A minibinder for a Chitinophaga protease

A tryptophan sits among prolines, glycines and threonines in a long loop of our target, a protease from Chitinophaga. That loop and a nearby stretch bearing a methionine, an aspartate and a phenylalanine form the site, which a 75-residue minibinder meets with its second and third helices. Every structure and every shift in binding here comes from computation, with nothing measured.

The target sequence is: MKKQMLAVIACLAAGIMMSSCSKNDRQEAPPQPVTNEVLAQIKALGFSTDNVLKTTEGYIVEGDILLTAAQLKEKMSITALRVGQVEQYRSGNLVTGLPRTITVKIVGLGPAFVAGVDTAIRRYNSLGLRIRFSRIASGTAGITVEGYNQAPVNGQVSYAYSGFPTAGNPYSSIKLNTNTAAFGYNPNVLYAGSIIQHEMGHCLGMHHTDYMDRSFSCGGSPVREDITPIWIPGTPTGPDPNSWMLACSNGGNRPFNSNDIIALRNLYAR

The starting binder is: SLERFIREMRRHQRRIYRFVRRYGLSLEELYRRMRKLAVEFYFRLREEGYSNEEIARVHREADKVAYEYVRELKR

The two are predicted to dock like this:
Amino acid sequence: MKKQMLAVIACLAAGIMMSSCSKNDRQEAPPQPVTNEVLAQIKALGFSTDNVLKTTEGYIVEGDILLTAAQLKEKMSITALRVGQVEQYRSGNLVTGLPRTITVKIVGLGPAFVAGVDTAIRRYNSLGLRIRFSRIASGTAGITVEGYNQAPVNGQVSYAYSGFPTAGNPYSSIKLNTNTAAFGYNPNVLYAGSIIQHEMGHCLGMHHTDYMDRSFSCGGSPVREDITPIWIPGTPTGPDPNSWMLACSNGGNRPFNSNDIIALRNLYAR
Amino acid sequence: SLERFIREMRRHQRRIYRFVRRYGLSLEELYRRMRKLAVEFYFRLREEGYSNEEIARVHREADKVAYEYVRELKR
Repeated sequence: MKKQMLAVIACLAAGIMMSSCSKNDRQEAPPQPVTNEVLAQIKALGFSTDNVLKTTEGYIVEGDILLTAAQLKEKMSITALRVGQVEQYRSGNLVTGLPRTITVKIVGLGPAFVAGVDTAIRRYNSLGLRIRFSRIASGTAGITVEGYNQAPVNGQVSYAYSGFPTAGNPYSSIKLNTNTAAFGYNPNVLYAGSIIQHEMGHCLGMHHTDYMDRSFSCGGSPVREDITPIWIPGTPTGPDPNSWMLACSNGGNRPFNSNDIIALRNLYAR
Repeated sequence: SLERFIREMRRHQRRIYRFVRRYGLSLEELYRRMRKLAVEFYFRLREEGYSNEEIARVHREADKVAYEYVRELKR
């Protein structure tokens, strides 16, 4: 049995309630098919097409990555920038304008999540990157961290989701599931911090490191993926069982390991 | 054994490097071929029932050689 991080499916949770019929059927409307055209766009960006979920915000891929309609339209320019030497990265998939401070605002979350955000910030800020994160209390932030409340769907618990950089800017939103099925009534700070650390990785353009087969971290039977992301020299070519960018968490604390640090410094410390 | 897989993977890495160098292919092509090889060995190790840690060890040991080829091609 495969355990996956369940993305937010606002249409499934909220849009099912209707009038005189008991509306349990509306609450569980069948998944809308994702067109082959969209699947091709997702694959061209280097993401899995397995279990893609359509939402009002765009498409959730790989359990926790939101791809917006605007990002899908950018595929041609991203492909053109990937041609060339290893030092030439796609500008639309990475944060640029370095050195850079990315401000982080937290909206409507309890103290354990706040401490979790601060744990993740401390971990990134300790790496000597040309990116730093800094909390702000109000105003427009580079990243807003806020909650959503989603009960399990078909026995699957959603924990968080985020997205990928656009136009050299980090993805601007991290959503954390405040339903008690996800982190409990009193979330563990280090576990929440590790999930937030992972989502910040996506906001900076990091893919899942077990891209070839997410059952490596998520369990269940192998599911071979036909994608080949760019290899960062100095890091393993295969999956690292302790990477912060594995698709599924270990259920606990996962600070950066040495391979994670090499990857981040290769991209953001030059 | 794991050592057999490490030696076999390293042999393929040498062949990839020699091919890339002989035909003047890009660093990007070297990376793509090395990553594709790693995926192939990942699934072979999974089929043999090796643990996540054992699979990671094979890639770590083989990649020491692949990393040297990347540096040599850059020279």

Each trial alters the running best and is ranked against it on predicted binding.

We begin by changing the binder's phenylalanine 43 to valine. Its ring, on the second helix, lies against the target's Met212, Asp213 and Arg224. The design ranks far lower, and the starting binder stays. No reliable bound arrangement emerges, which suggests that a short, branched side chain cannot replace the broad surface of the ring.

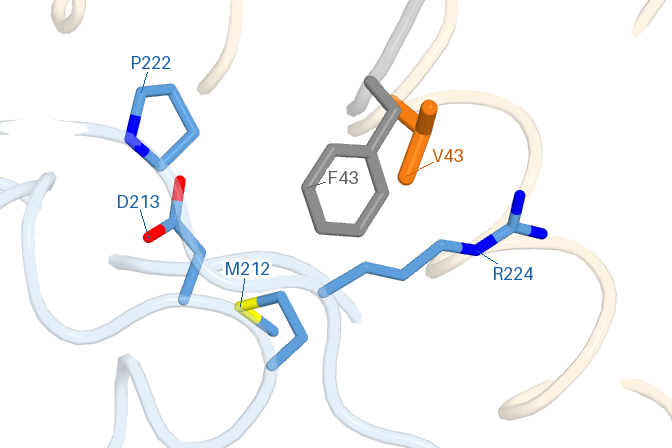
Phenylalanine 43 to valine near the target's Met212, Asp213 and Arg224, with the old side chain gray, the new one orange and target residues blue. In every panel, a dashed line is a polar contact in that particular model; the text goes by what most predictions agree on, which may be fewer bonds.

Trial two takes tyrosine 67 to leucine on the third helix, where the tyrosine rests on the target's Pro233 and Gly234. This ranks higher and becomes the running best. Leucine keeps the contact with Pro233, while the binder's Tyr31 now reaches the target's Ile230 and its Ala66 reaches Trp231, our tryptophan. The smaller side chain may let the helices settle closer to the loop.

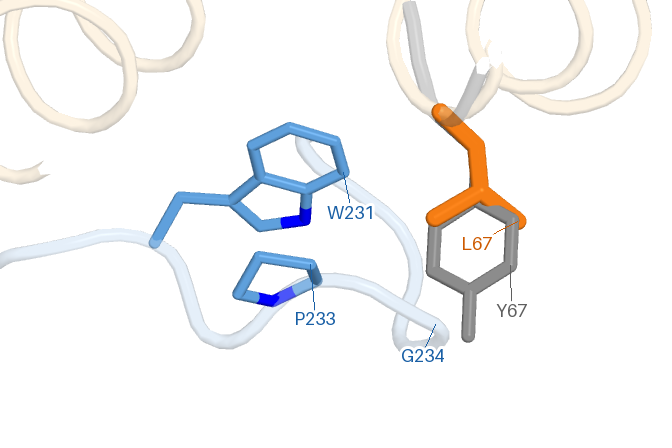
Tyrosine 67 to leucine, beside the target's Trp231, Pro233 and Gly234.

Trial three pairs asparagine 52 to tyrosine with aspartate 63 to serine, both on the third helix. The asparagine touches the target's Phe216 and hydrogen-bonds to its backbone; the aspartate bonds to both backbone and side chain of the target's Thr237. The pair ranks far lower and is dropped. Tyrosine still touches Phe216 but makes no hydrogen bond, serine shifts to the target's Thr235 and Pro236, and the binder's Met34 leaves Trp231. Losing the original hydrogen bonds is a plausible cause, though we cannot separate the swaps.

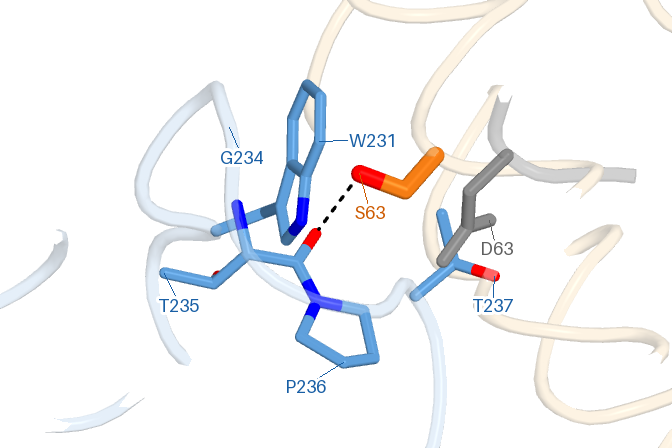
Aspartate 63 to serine, with the target's Trp231 and the stretch from Gly234 to Thr237.

Next comes lysine 36 to arginine, at a second-helix position touching the target's Thr228. The ranking hardly moves, so lysine stays. Arginine only grazes the threonine, and one long, positive side chain seems as good as another here.

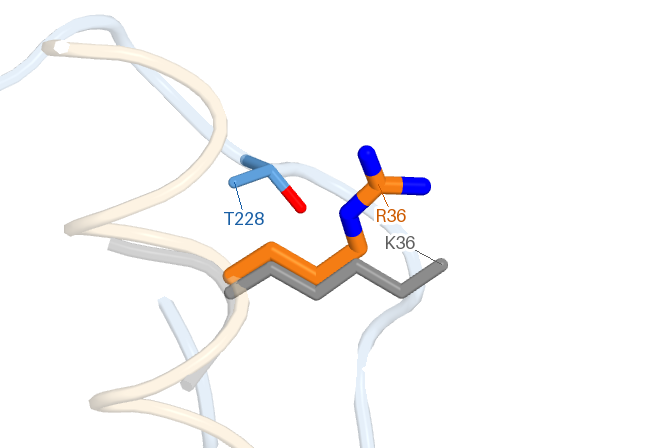
Lysine 36 to arginine, next to the target's Thr228.

In trial five we change tyrosine 31 to leucine, where the second helix covers the target's Ile230, Trp231 and Pro233. The result ranks higher, and we carry it forward. Leucine retains all those partners, and the binder's Arg35 gains a hydrogen bond to the backbone of the target's Pro229 while easing off Thr237. A compact hydrocarbon side chain probably fits this greasy patch more comfortably than a large ring with a hydroxyl.

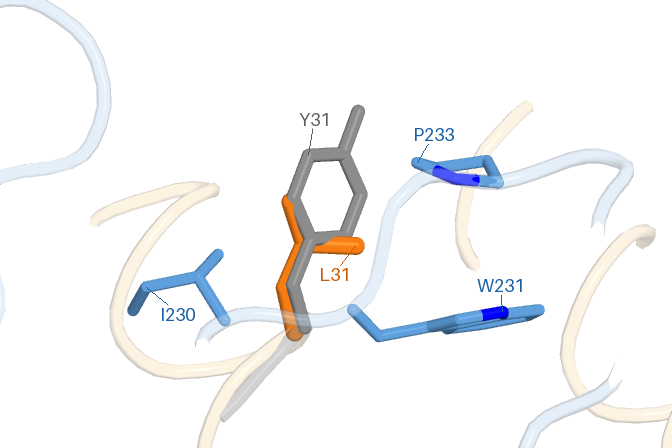
Tyrosine 31 to leucine, against the target's Ile230, Trp231 and Pro233.

Trial six combines glutamate 40 to threonine with aspartate 63 to phenylalanine. The glutamate, on the second helix, forms a salt bridge with the target's Arg224, and the aspartate bonds to Thr237. Together the swaps rank far lower, and neither is kept. The binder finds no convincing placement. Threonine cannot supply the charge, and phenylalanine cannot make the hydrogen bonds, so either or both could be responsible.

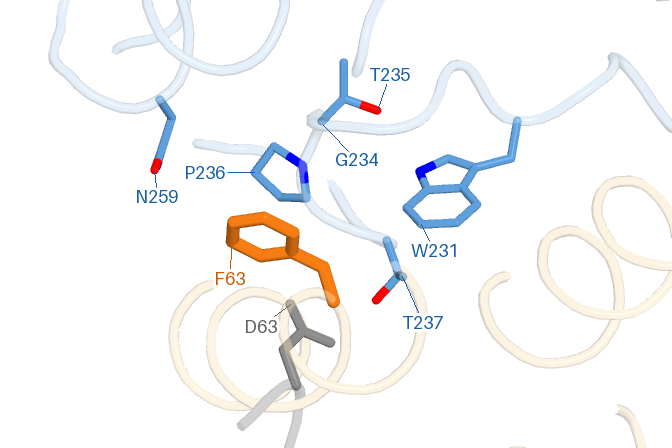
Aspartate 63 to phenylalanine, near the target's Trp231, Pro236 and Thr237.

Now take glutamate 28 to arginine, on the second helix, where the glutamate just brushes the target's Val86 and Ile230. The design ranks about level and is set aside. Arginine lies against Ile230, but the indifference to reversed charge suggests a peripheral position.

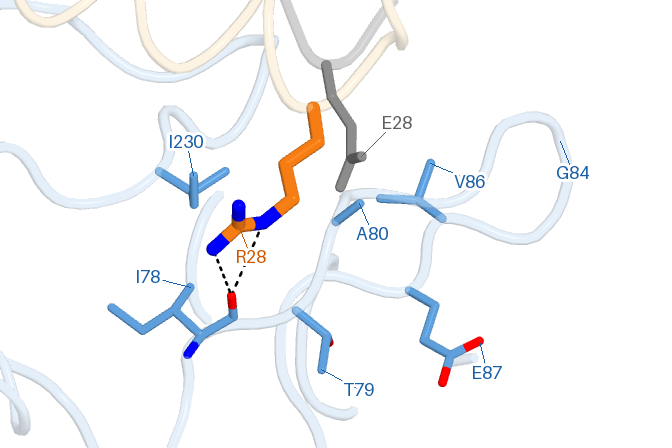
Glutamate 28 to arginine, with the target's Val86, Glu87 and Ile230 among the surrounding residues.

Trial eight turns arginine 46 to lysine. This second-helix arginine makes a salt bridge with the target's Asp213, hydrogen-bonds to Ser215 and leans on Pro222. The ranking is essentially unchanged, and we keep arginine. Lysine holds only the Pro222 contact, so those polar bonds appear dispensable, at least while the side chain remains flexible and positive.

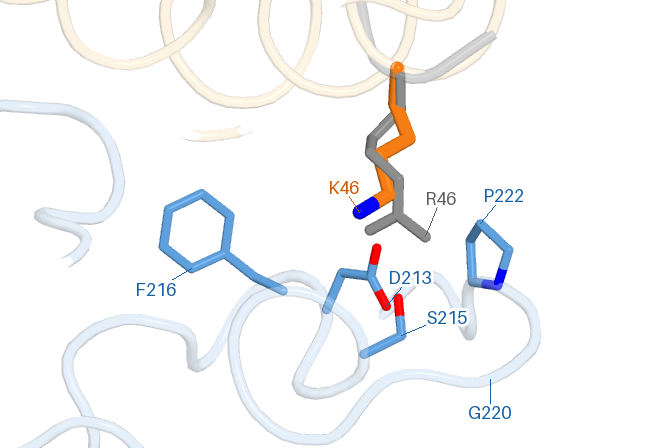
Arginine 46 to lysine, near the target's Asp213, Ser215 and Pro222.

Then we try methionine 34 to valine, a second-helix position resting on the target's Trp231. The two versions rank alike, so methionine remains. Valine also reaches the tryptophan, and a smaller hydrophobic group is apparently enough.

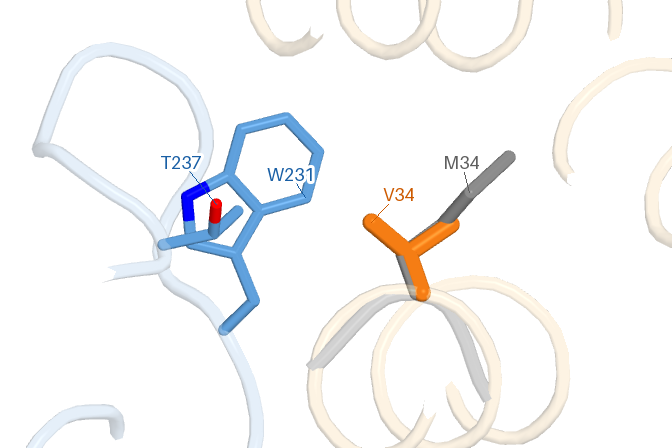
Methionine 34 to valine, beside the target's Trp231 and Thr237.

Trial ten changes arginine 46 to tyrosine, again replacing the partner of the target's Asp213, Ser215 and Pro222. It ranks far lower and is discarded. Tyrosine keeps only Pro222, just as lysine does, so the contacts alone do not explain the difference. Perhaps positive charge near Asp213 helps even without a salt bridge, or perhaps the rigid ring fits poorly.

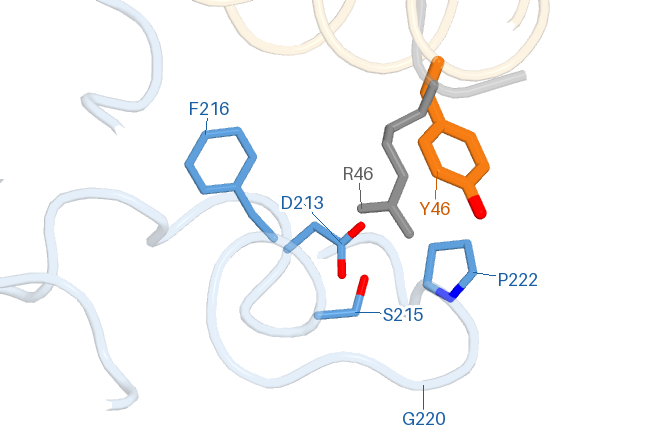
Arginine 46 to tyrosine, near the target's Asp213, Ser215 and Pro222.

Trial eleven is lysine 36 to glutamate; in the running best, this lysine only skims the target's Thr228. We see no real change in rank, and lysine stays. Glutamate makes fuller contact with the threonine, but with lysine, arginine and glutamate all comparable, charge seems to matter little here.

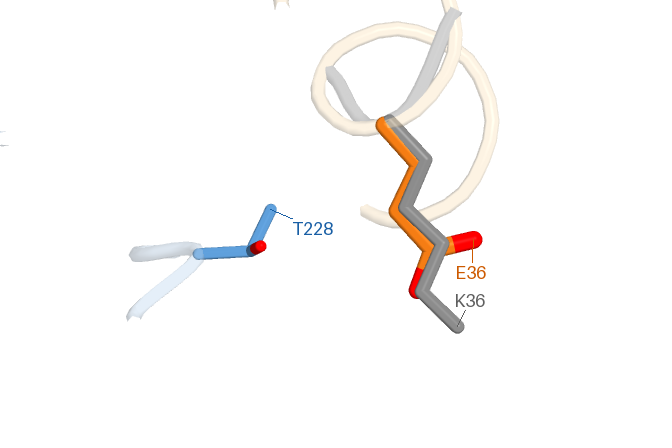
Lysine 36 to glutamate, next to the target's Thr228.

Trial twelve joins alanine 38 to glycine with glutamate 68 to arginine. The alanine, on the second helix, touches the target's Thr237, while the glutamate, on the third, has no lasting target contact. The combination ranks higher, and both swaps enter the running best. Glycine scarcely meets Thr237, and the new arginine has no steady partner on the target. The binder's His59 now touches Thr237, its Glu53 touches Pro241, and its Arg35 trades a backbone hydrogen bond with Pro229 for one with Pro236, while Arg35 and Val39 both leave the target's Tyr211. Removing a methyl group may let the loop reseat, but the altered charge could also contribute, and neither swap is tested alone.

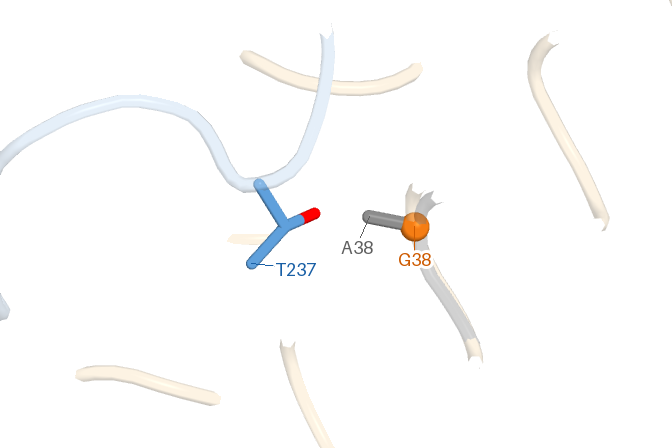
Alanine 38 to glycine beside the target's Thr237, with the old binder overlaid on the new pose.

Next is glycine 49 to leucine, in the turn between the second and third helices, where the glycine has no consistent contact with the target. This ranks much the same and is not adopted. Leucine finds no stable partner either, which probably explains why it adds nothing.

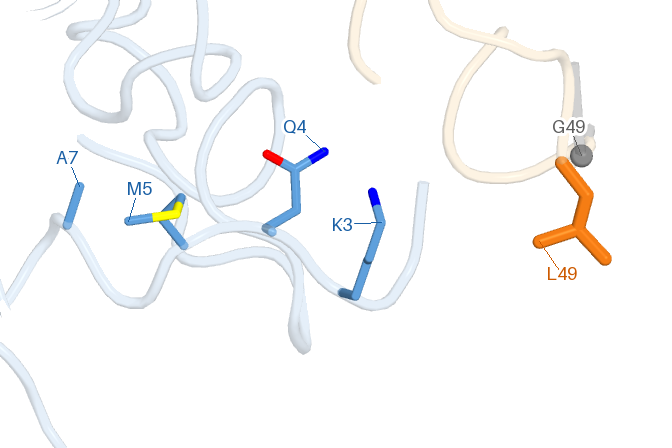
Glycine 49 to leucine, shown with the target's Lys3, Gln4, Met5 and Ala7.

Trial fourteen takes arginine 35 to lysine on the second helix. The arginine lies against the target's Trp231 and hydrogen-bonds to the backbone of Pro236 and Thr237. The rank holds steady, so arginine is retained. Lysine preserves those interactions and adds contacts with the target's Tyr211, Pro229 and Thr237. Either long chain with a positive tip seems able to serve this loop, and extra contacts need not improve predicted binding.

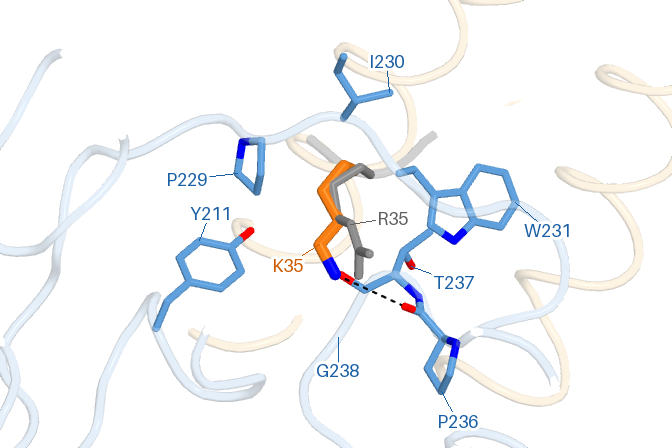
Arginine 35 to lysine, among the target's Tyr211, Pro229, Trp231, Pro236 and Thr237.

In trial fifteen we change phenylalanine 43 to alanine, removing the ring that lies on the target's Met212, Asp213 and Arg224. The design ranks far lower, leaving the running best intact. As with valine, no dependable complex is predicted. Since alanine is unbranched, the shared problem is probably the missing ring.

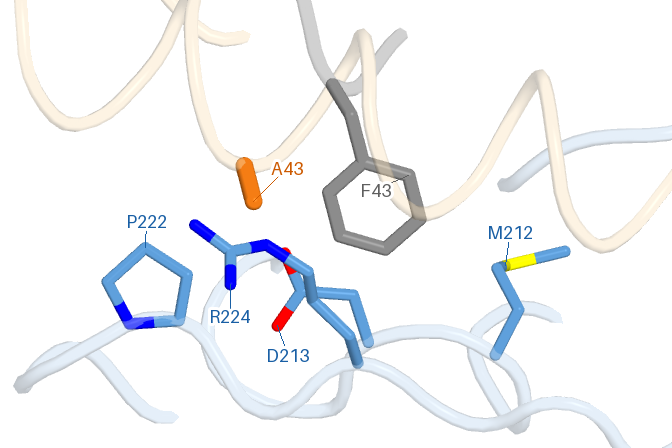
Phenylalanine 43 to alanine, near the target's Met212, Asp213 and Arg224.

The overall best is the design from trial twelve, carrying leucines at 31 and 67, glycine at 38 and arginine at 68. It ranks far higher than the starting binder, and its interface is predicted with confidence.

Its sequence is: SLERFIREMRRHQRRIYRFVRRYGLSLEELLRRMRKLGVEFYFRLREEGYSNEEIARVHREADKVALRYVRELKR

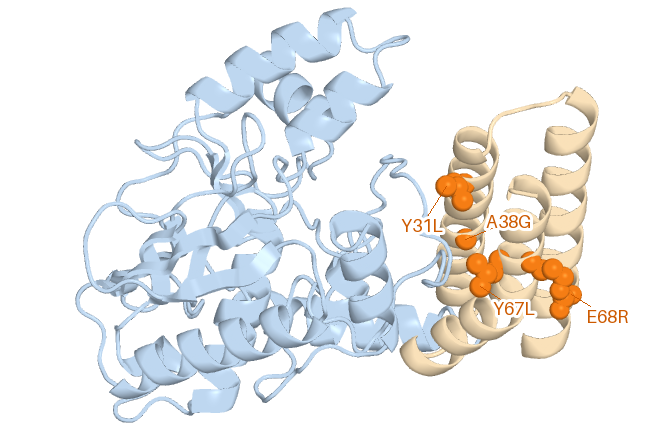
The whole final complex, with the target pale blue, the binder pale orange and side chains that differ from the start as orange spheres.

So what does this target want? The predictions favor keeping the binder's Phe43 against the target's Met212, Asp213 and Arg224, and avoiding small replacements there. Around the target's Trp231 and Pro233, they favor leucine over tyrosine at binder positions 31 and 67, with methionine or valine at 34. They accept arginine or lysine at 35 and 46, but disfavor tyrosine at 46, and they favor glycine 38 and arginine 68 as a pair.

The binder's Glu40, Asn52 and Asp63 are best left in place, although the evidence comes only from paired swaps. Its Tyr42, hydrogen-bonded to the target's Asp213 and lying on Met212, Phe216 and Pro239, looks central but is untested. Binder positions 28, 36 and 49 tolerate the swaps tried, with little predicted gain.